The target is a DUF1697 domain-containing protein from Bacteroidota; the sequence used here may be a single domain of it.

Target sequence: MADLKKLCESLGLKNVQTYIQSGNLIFELEQPEPISVLEARLQKAFSEAFGFGIPVLIRTAAEWADSIAKNPFLNEEHLDIDRLHLTCLKELPSPDLLEKIKTFQYLPDRFEIVGRDVFIFCAAGYGTSKLVNSFFESKLKTQATTRNWKTVMQLNEMIMNK

The site is a mostly helical surface. It includes nonpolar target residues such as A65, I68, A69, L74, I81, W149, M153 and M160, the acidic D66 and E157, and a loop containing L79. The binder is a 71-residue minibinder that meets this surface with its first two helices.

Starting binder: QSANERKYYRRVRAYLKEQSGKGLTKQEGHDFYIMFMKAVREGKLKDDKAFEEFMKELKKEAEEKLAAKAQ

This is the structural model for those sequences.
Amino acid sequence: MADLKKLCESLGLKNVQTYIQSGNLIFELEQPEPISVLEARLQKAFSEAFGFGIPVLIRTAAEWADSIAKNPFLNEEHLDIDRLHLTCLKELPSPDLLEKIKTFQYLPDRFEIVGRDVFIFCAAGYGTSKLVNSFFESKLKTQATTRNWKTVMQLNEMIMNK
Amino acid sequence: QSANERKYYRRVRAYLKEQSGKGLTKQEGHDFYIMFMKAVREGKLKDDKAFEEFMKELKKEAEEKLAAKAQ
């Protein structure tokens, strides 16, 4: 993480904060640039610096807050938030893929897709679920990254305290 | 995020942390924080008057949860 932070700073990212072990960065830009361009630029730099492919997915602070507020599982009474995960999709999936993925049912584990967000409930915990990051990447044909809900909320906290 | 939204965020956060020390559970605190985030997303907290009305409702519900635990 310390090496990653230093690299990010050398690439022009400002006020870089890391959140432990899962590869989460919070930063500011002095010069605005399109998110897709920034993702490509950082992915190239990280891959060259570390010698293997490192996917990069970026969301704005406003997008992150919106994703939190719209989680449909939060409308269910007595649902254990420690069983929630968020999978962030790099691209908006095609309608055909969205329709097809709905045919996969792994109850009691559930998922709901809203835009580029996959909200996941893992009844017995993530480690035994089939609703893992690679499942969504394969079915939706886009890069994705998954975080537990505690991490999602902690990142929001760090963003709001900046 | 506007300066008002950050001010409101800080007040809600401080209140919920205080109630955690009085027995509000982690889950309950999270649910109240989500209530605030939804109100922001829906544009309901456009000025201090709207926020103070929201805070009154939030405090009433949190106090009811804590009172139920005391029984």
């Amino acid at each position: 993480m310390a090496d990653l932070k230093k690299l990010c700073e050398s690439l022009g990212l400002k006020n870089v904060q890391t959140y432990i072990q899962s590869g989460n960065l919070i930063f500011e830009l002095e010069q605005p640039e399109p998110i897709s361009v920034l993702e490509a630029r950082l992915q190239k730099a990280f891959s060259e610096a570390f010698g293997f492919g490192i996917p990069v997915l970026i969301r704005t602070a406003a997008e992150w807050a919106d994703s939190i507020a719209k989680n449909p599982f939060l409308n269910e009474e007595h649902l254990d938030i420690d069983r929630l995960h968020l999978t962030c999709l790099k691209e908006l999936p095609s309608p055909d893929l969205l329709e097809k993925i709905k045919t996969f049912q792994y109850l009691p584990d559930r998922f709901e897709i809203v835009g580029r967000d996959v909200f996941i409930f893992c009844a017995a915990g993530y480690g035994t679920s089939k609703l893992v990051n690679s499942f969504f990447e394969s079915k939706l044909k886009t890069q994705a990254t998954t975080r537990n809900w505690k991490t999602v909320m902690q990142l929001n906290e760090m963003i709001m305290n900046k | 995020q506007s300066a008002n939204e950050r001010k409101y965020y800080r007040r809600v956060r401080a209140y919920l942390k205080e109630q955690s020390g009085k027995g509000l559970t982690k889950q309950e605190g999270h649910d109240f924080y989500i209530m605030f985030m939804k109100a922001v997303r829906e544009g309901k907290l456009k000025d201090d008057k709207a926020f103070e009305e929201f805070m009154k409702e939030l405090k009433k519900e949190a106090e009811e949860k804590l009172a139920a635990k005391a029984q």

All structures and outcomes described here are computed from models of the interface, and none is measured. Mutations always refer to the binder, and each mutant is made from, and compared with, the best design so far.

## Mutant 1: Y9I + Y33F

For Y9I + Y33F, the predicted verdict is a large loss. In the starting design, binder Y9 on helix 1 rests against target M160, while Y33 on helix 2 packs on target M153 and hydrogen-bonds to N156. Isoleucine removes one ring, and phenylalanine removes the other's hydroxyl. The mutant has no reliably modelled placement on the target, and the two effects cannot be separated.

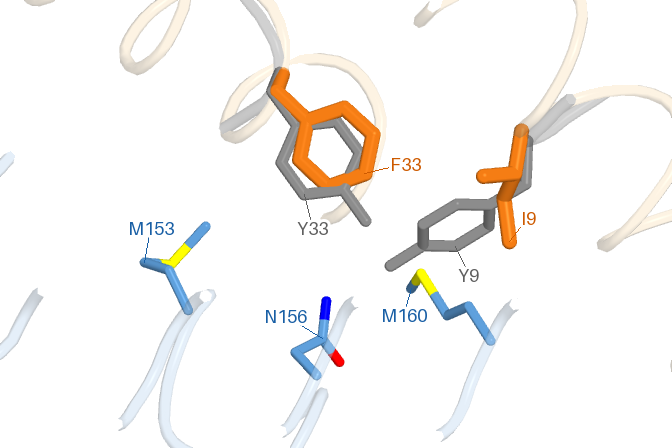
Y33F and Y9I near target M153, N156 and M160, with old side chains in gray, new ones in orange and target residues in blue. Throughout, dashed lines are the polar contacts of just the one model drawn; only those that persist from model to model count as bonds in the text.

## Mutant 2: Q1V + R6H + Y9W + K26E

Predicted binding after Q1V + R6H + Y9W + K26E deteriorates sharply. Binder Q1 and K26 have little or no contact to lose, but R6 hydrogen-bonds to the backbone of target K162. Histidine may be too short for that, and tryptophan may crowd target M160. The complex is too uncertain to check either idea.

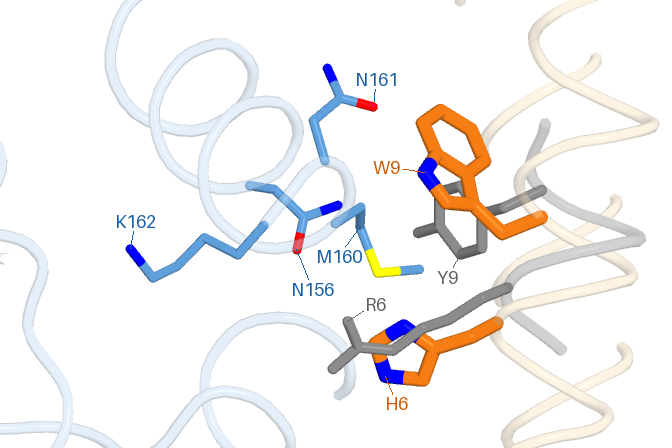
Y9W and R6H with target N156, M160, N161 and K162.

## Mutant 3: R6M + Y9A + R13E + Q27M

R6M + Y9A + R13E + Q27M seems to diminish predicted affinity greatly. Binder R13 forms a salt bridge with target E157, so glutamate there could turn attraction into repulsion. Binder Q27 hydrogen-bonds to the backbone of target L79 and I81, which methionine's side chain cannot reproduce. With the R6 donor and Y9 ring also gone, no credible complex emerges.

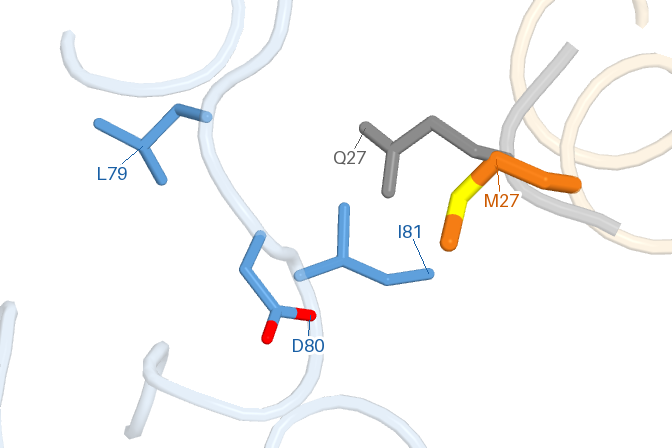
Q27M beside target L79, D80 and I81.

## Mutant 4: Y9G + R13K + Y33W + I34L

Bearing Y9G + R13K + Y33W + I34L, the binder is predicted to bind much less strongly. Glycine removes the side chain lying on target M160 and tends to destabilize helices. Tryptophan adds bulk near target M153, leucine reshapes the contact with target L74, and lysine keeps the charge. The binder's placement is again uncertain. Every mutant so far replaces Y9, which suggests it matters, though none replaces it alone.

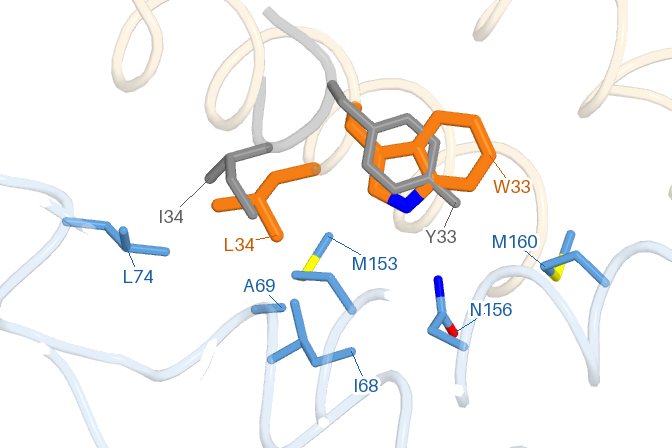
Y33W and I34L among target I68, A69, L74, M153, N156 and M160.

## Mutant 5: Q1L + R6V + Q27K + I34V

Given Q1L + R6V + Q27K + I34V, predicted binding drops steeply, even with Y9 intact. The valines remove the binder's hydrogen-bond donor to target K162 and shorten the side chain against target L74. Lysine lacks the amide that binder Q27 offers the target loop. Without a dependable model of the complex, these remain possible causes.

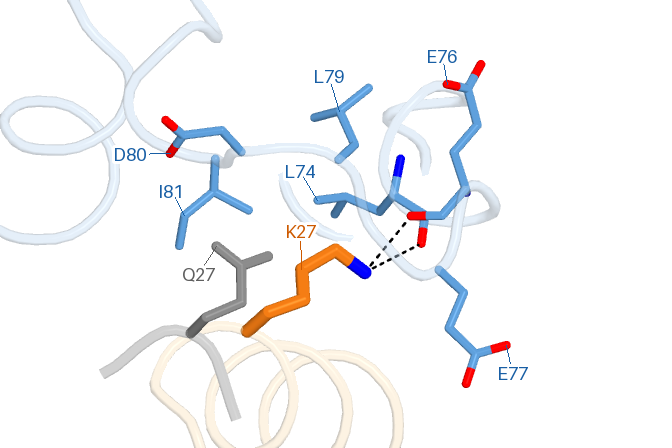
Q27K with target L74, E76, E77, L79, D80 and I81.

## Mutant 6: Q27T + M37Q

The computed verdict on Q27T + M37Q is a large loss, with no well-defined binding arrangement. Threonine is probably too short to reach the target loop as Q27 does. Binder M37 lies against target A65 and I68, a nonpolar patch where glutamine's amide is likely to be a poor fit. Either mutation could be responsible, and the starting design remains the best so far.

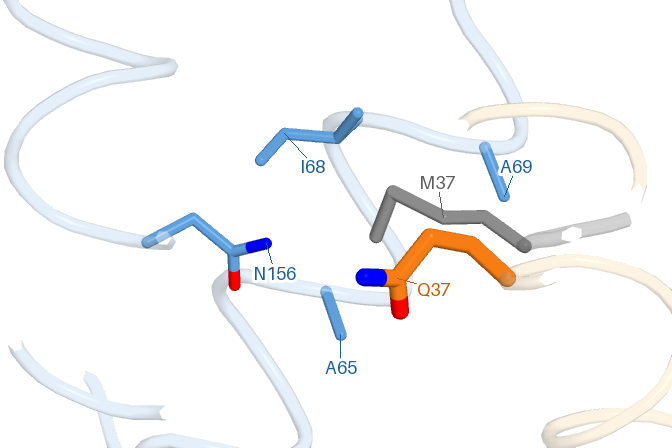
M37Q near target A65, I68, A69 and N156.

## Mutant 7: Y33V

Predicted binding after Y33V improves. Valine only grazes target M153 and gives up tyrosine's hydrogen bond to N156. Elsewhere, binder Y9 now packs on and hydrogen-bonds to target E157, and binder M37 reaches target N156. Binder R6 loses its hydrogen bond to target K162, and Q27 its bond to the target I81 backbone.

A plausible reading is that the smaller side chain lets the helices settle differently against the target. A residue can make attractive contacts and still hinder its neighbours. Y33V is carried forward.

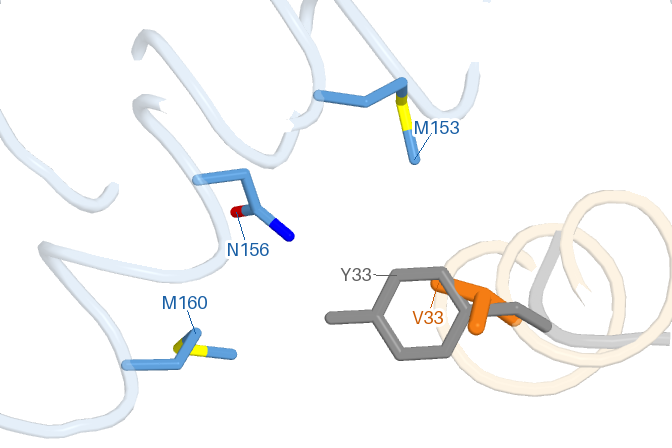
Y33V with target M153, N156 and M160.

## Mutant 8: S2M + R6K + R13K + V40A

S2M + R6K + R13K + V40A seems to enhance predicted affinity. Binder K6 packs on target M160, as R6 does in the best design so far, and K13 preserves the salt bridge with target E157. Positions 2 and 40 make no lasting target contact before or after. The contacts do not explain the gain, and all four mutations are carried forward together.

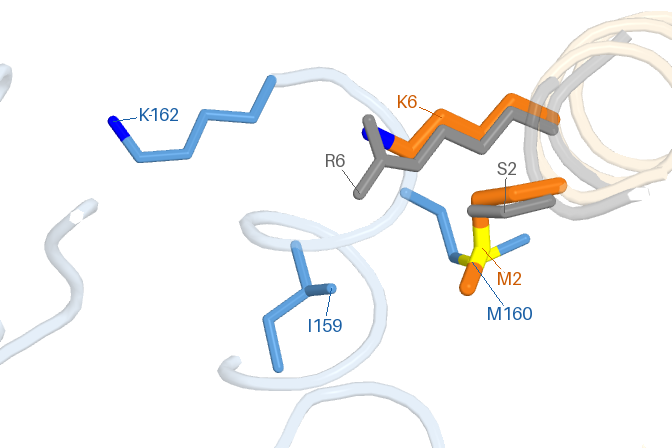
R6K and S2M near target I159, M160 and K162.

## Mutant 9: K13R + K38R

Bearing K13R + K38R, the binder is predicted to bind with about the same strength. Either basic residue at position 13 pairs with target E157. Binder R38 keeps lysine's packing on target A69 and hydrogen bond to N75, and adds bonds to the backbone of A69 and N71. Binder K26 also gains a salt bridge with target D82. Exposed polar contacts compete with water, which may be why they add so little. Neither mutation is kept.

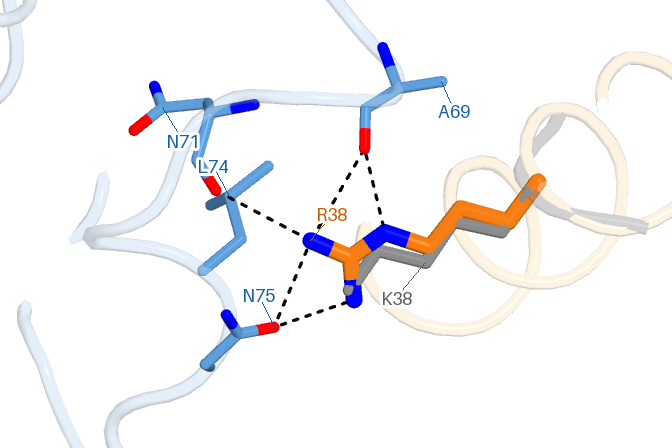
K38R with target A69, N71, L74 and N75.

## Mutant 10: R41Y + K60R

Given R41Y + K60R, predicted binding rises. Binder R41 packs on target D66 and A69 and forms a salt bridge with D66. Tyrosine gives up that bridge but extends the packing to target K70, while binder M37 loses contact with target N156. A broad ring may suit this surface better than a charge does. Position 60, on helix 3, has no stable target contact, making R41Y the likelier cause, though it is not tested alone. Both are carried forward.

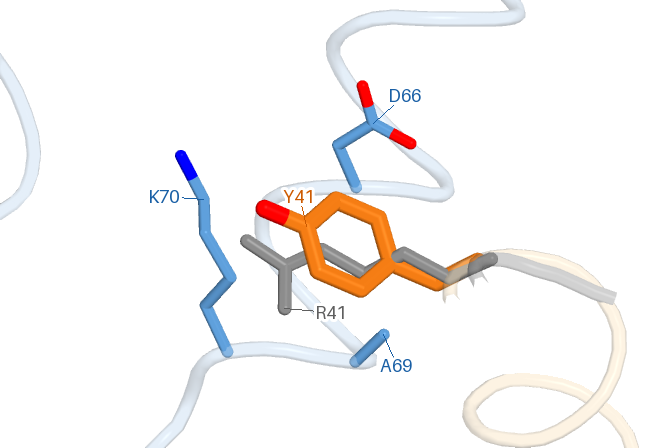
R41Y against target D66, A69 and K70.

## Mutant 11: V33Y + K38R

For V33Y + K38R, the predicted verdict is a large loss. Binder Y33 recovers its contacts with target M153 and N156, and R38 again adds backbone hydrogen bonds. Helix 1, however, loses the Y9 hydrogen bond and K13 salt bridge to target E157, along with the R10 hydrogen bond to the target M160 backbone. As K38R is tolerated in mutant 9, the tyrosine is the main suspect, perhaps holding helix 1 out of position.

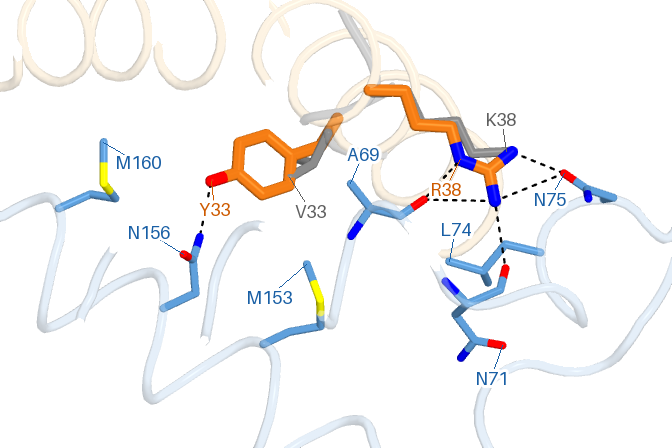
K38R and V33Y with target A69, N71, L74, N75, M153, N156 and M160.

## Mutant 12: M2A + H30F + K38W + Y41K

Predicted binding after M2A + H30F + K38W + Y41K deteriorates severely, leaving no trustworthy complex. In the best design so far, binder H30 sits against target I81, W149 and M153 and hydrogen-bonds to W149. Phenylalanine keeps a ring but cannot make that bond. The other mutations disturb M2 on target A61, K38 on target A69 and N75, and Y41 on target D66, A69 and K70, so no single one can be blamed.

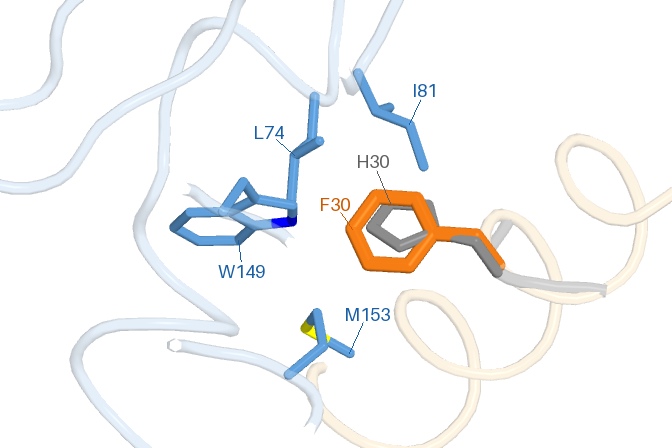
H30F, laid onto the earlier design's pose, with target L74, I81, W149 and M153.

## Mutant 13: R10M

R10M seems to diminish predicted affinity. Binder R10, on helix 1, hydrogen-bonds to the backbone of target M160; methionine instead packs on N161. Binder M37 regains contact with target N156, but this does not compensate. The loss could reflect the missing hydrogen bond or the missing positive charge. R10 stays.

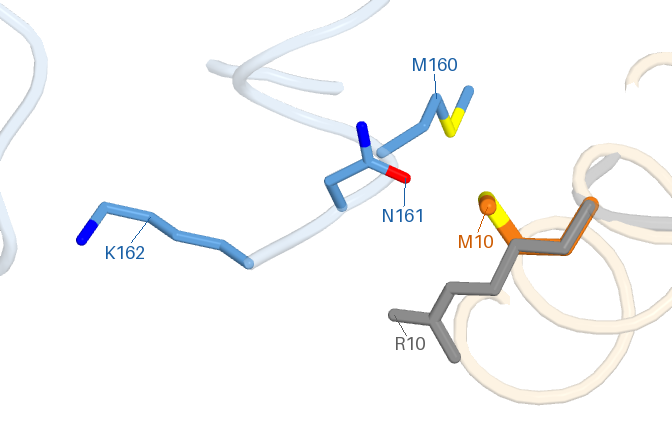
R10M near target M160, N161 and K162.

## Mutant 14: G29V

Bearing G29V, the binder is expected to bind with essentially unchanged strength. Neither glycine nor valine at this helix 2 position makes a persistent target contact, although binder M37 gains packing on target M160. There appears to be room for a side chain here but little benefit from it, and G29 stays.

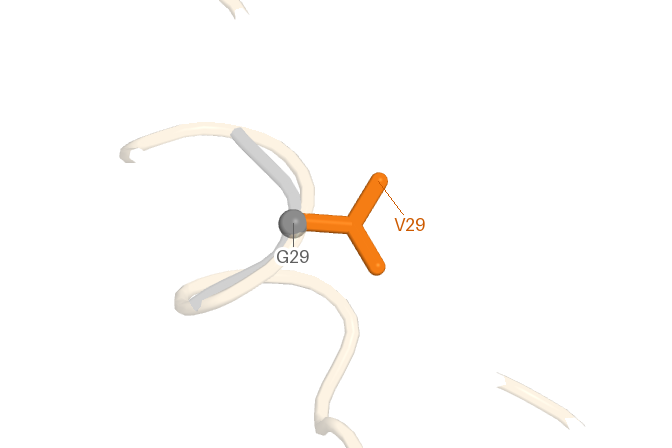
G29V, with no target residue close enough to be drawn.

## Mutant 15: R10K

Given R10K, predicted binding stays level. Like methionine, lysine loses the hydrogen bond to the target M160 backbone and packs on N161. Binder M2 and M37 also gain contact with target M160. Since both replacements lose the bond but only methionine does worse, positive charge may be what matters, perhaps because the target's acidic E157 and chain end are nearby. R10K is not kept.

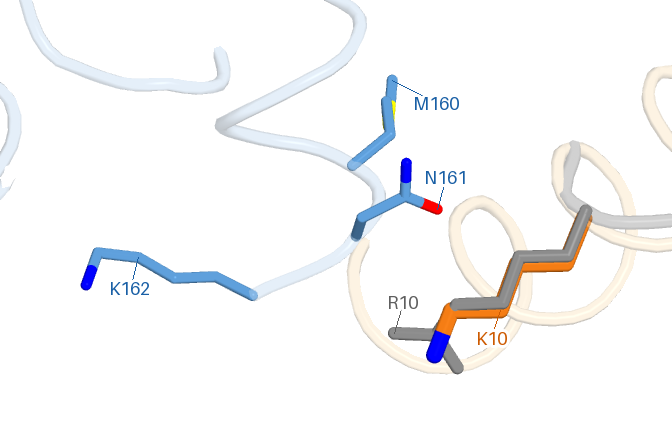
R10K near target M160, N161 and K162.

## Mutant 16: K38R

For K38R alone, the computed verdict is neutral. Arginine again retains the contacts with target A69 and N75 and adds hydrogen bonds to the backbone of A69 and N71, without a clear benefit. K38 stays. This result also strengthens the inference that V33Y causes the loss in mutant 11.

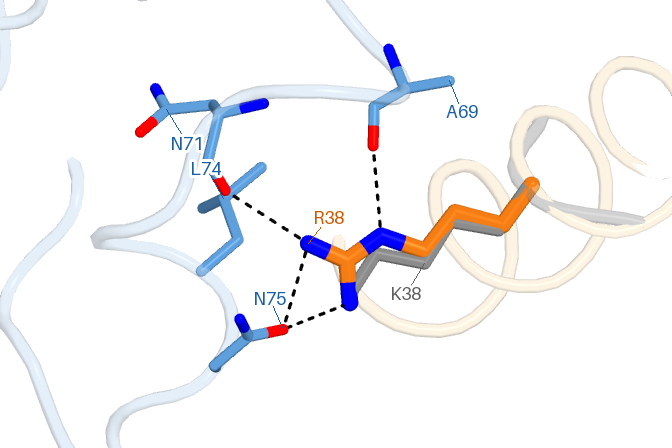
K38R with target A69, N71, L74 and N75.

## The resulting design

The best design overall is mutant 10, which carries S2M + R6K + R13K + Y33V + V40A + R41Y + K60R. It is predicted to bind far better than the starting design, and its interface is modelled with confidence.

Final binder: QMANEKKYYRRVKAYLKEQSGKGLTKQEGHDFVIMFMKAAYEGKLKDDKAFEEFMKELKREAEEKLAAKAQ

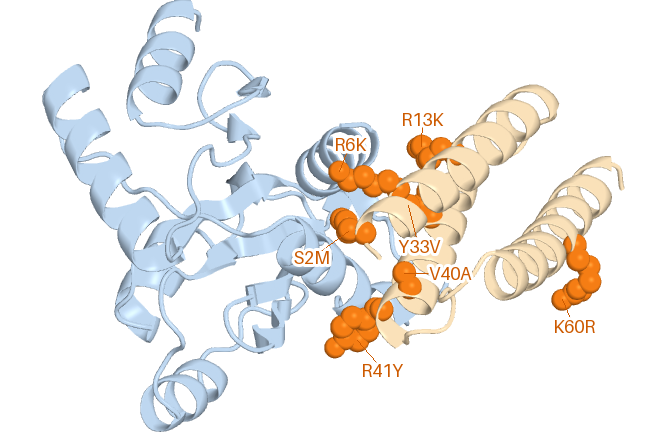
The whole final complex, with the target in pale blue, the binder in pale orange and side chains that differ from the start as orange spheres.

## What this target wants

On binder helix 1, the predictions favor Y9 against target E157 and M160, a basic residue at 13 to pair with E157, and arginine or lysine over methionine at 10. Binder M2 and K6 add packing on target A61 and M160.

On helix 2, they favor Q27 for the target L79 backbone, H30 for packing and hydrogen bonding at target W149, and nonpolar I34 and M37 against target L74, M153, A65 and I68. Lysine or arginine serves at 38, and tyrosine appears to suit 41. Support for Y9, Q27, H30, I34 and M37 comes from their contacts and from combined mutations, so their individual importance is uncertain.

The clearest lesson is at binder position 33, where the predictions favor a small valine over tyrosine. They argue against restoring that ring, removing the charge at 10, or replacing several contact residues at once with chemically different ones. Extra hydrogen bonds alone do not ensure stronger predicted binding; the fit of both helices together seems to matter more.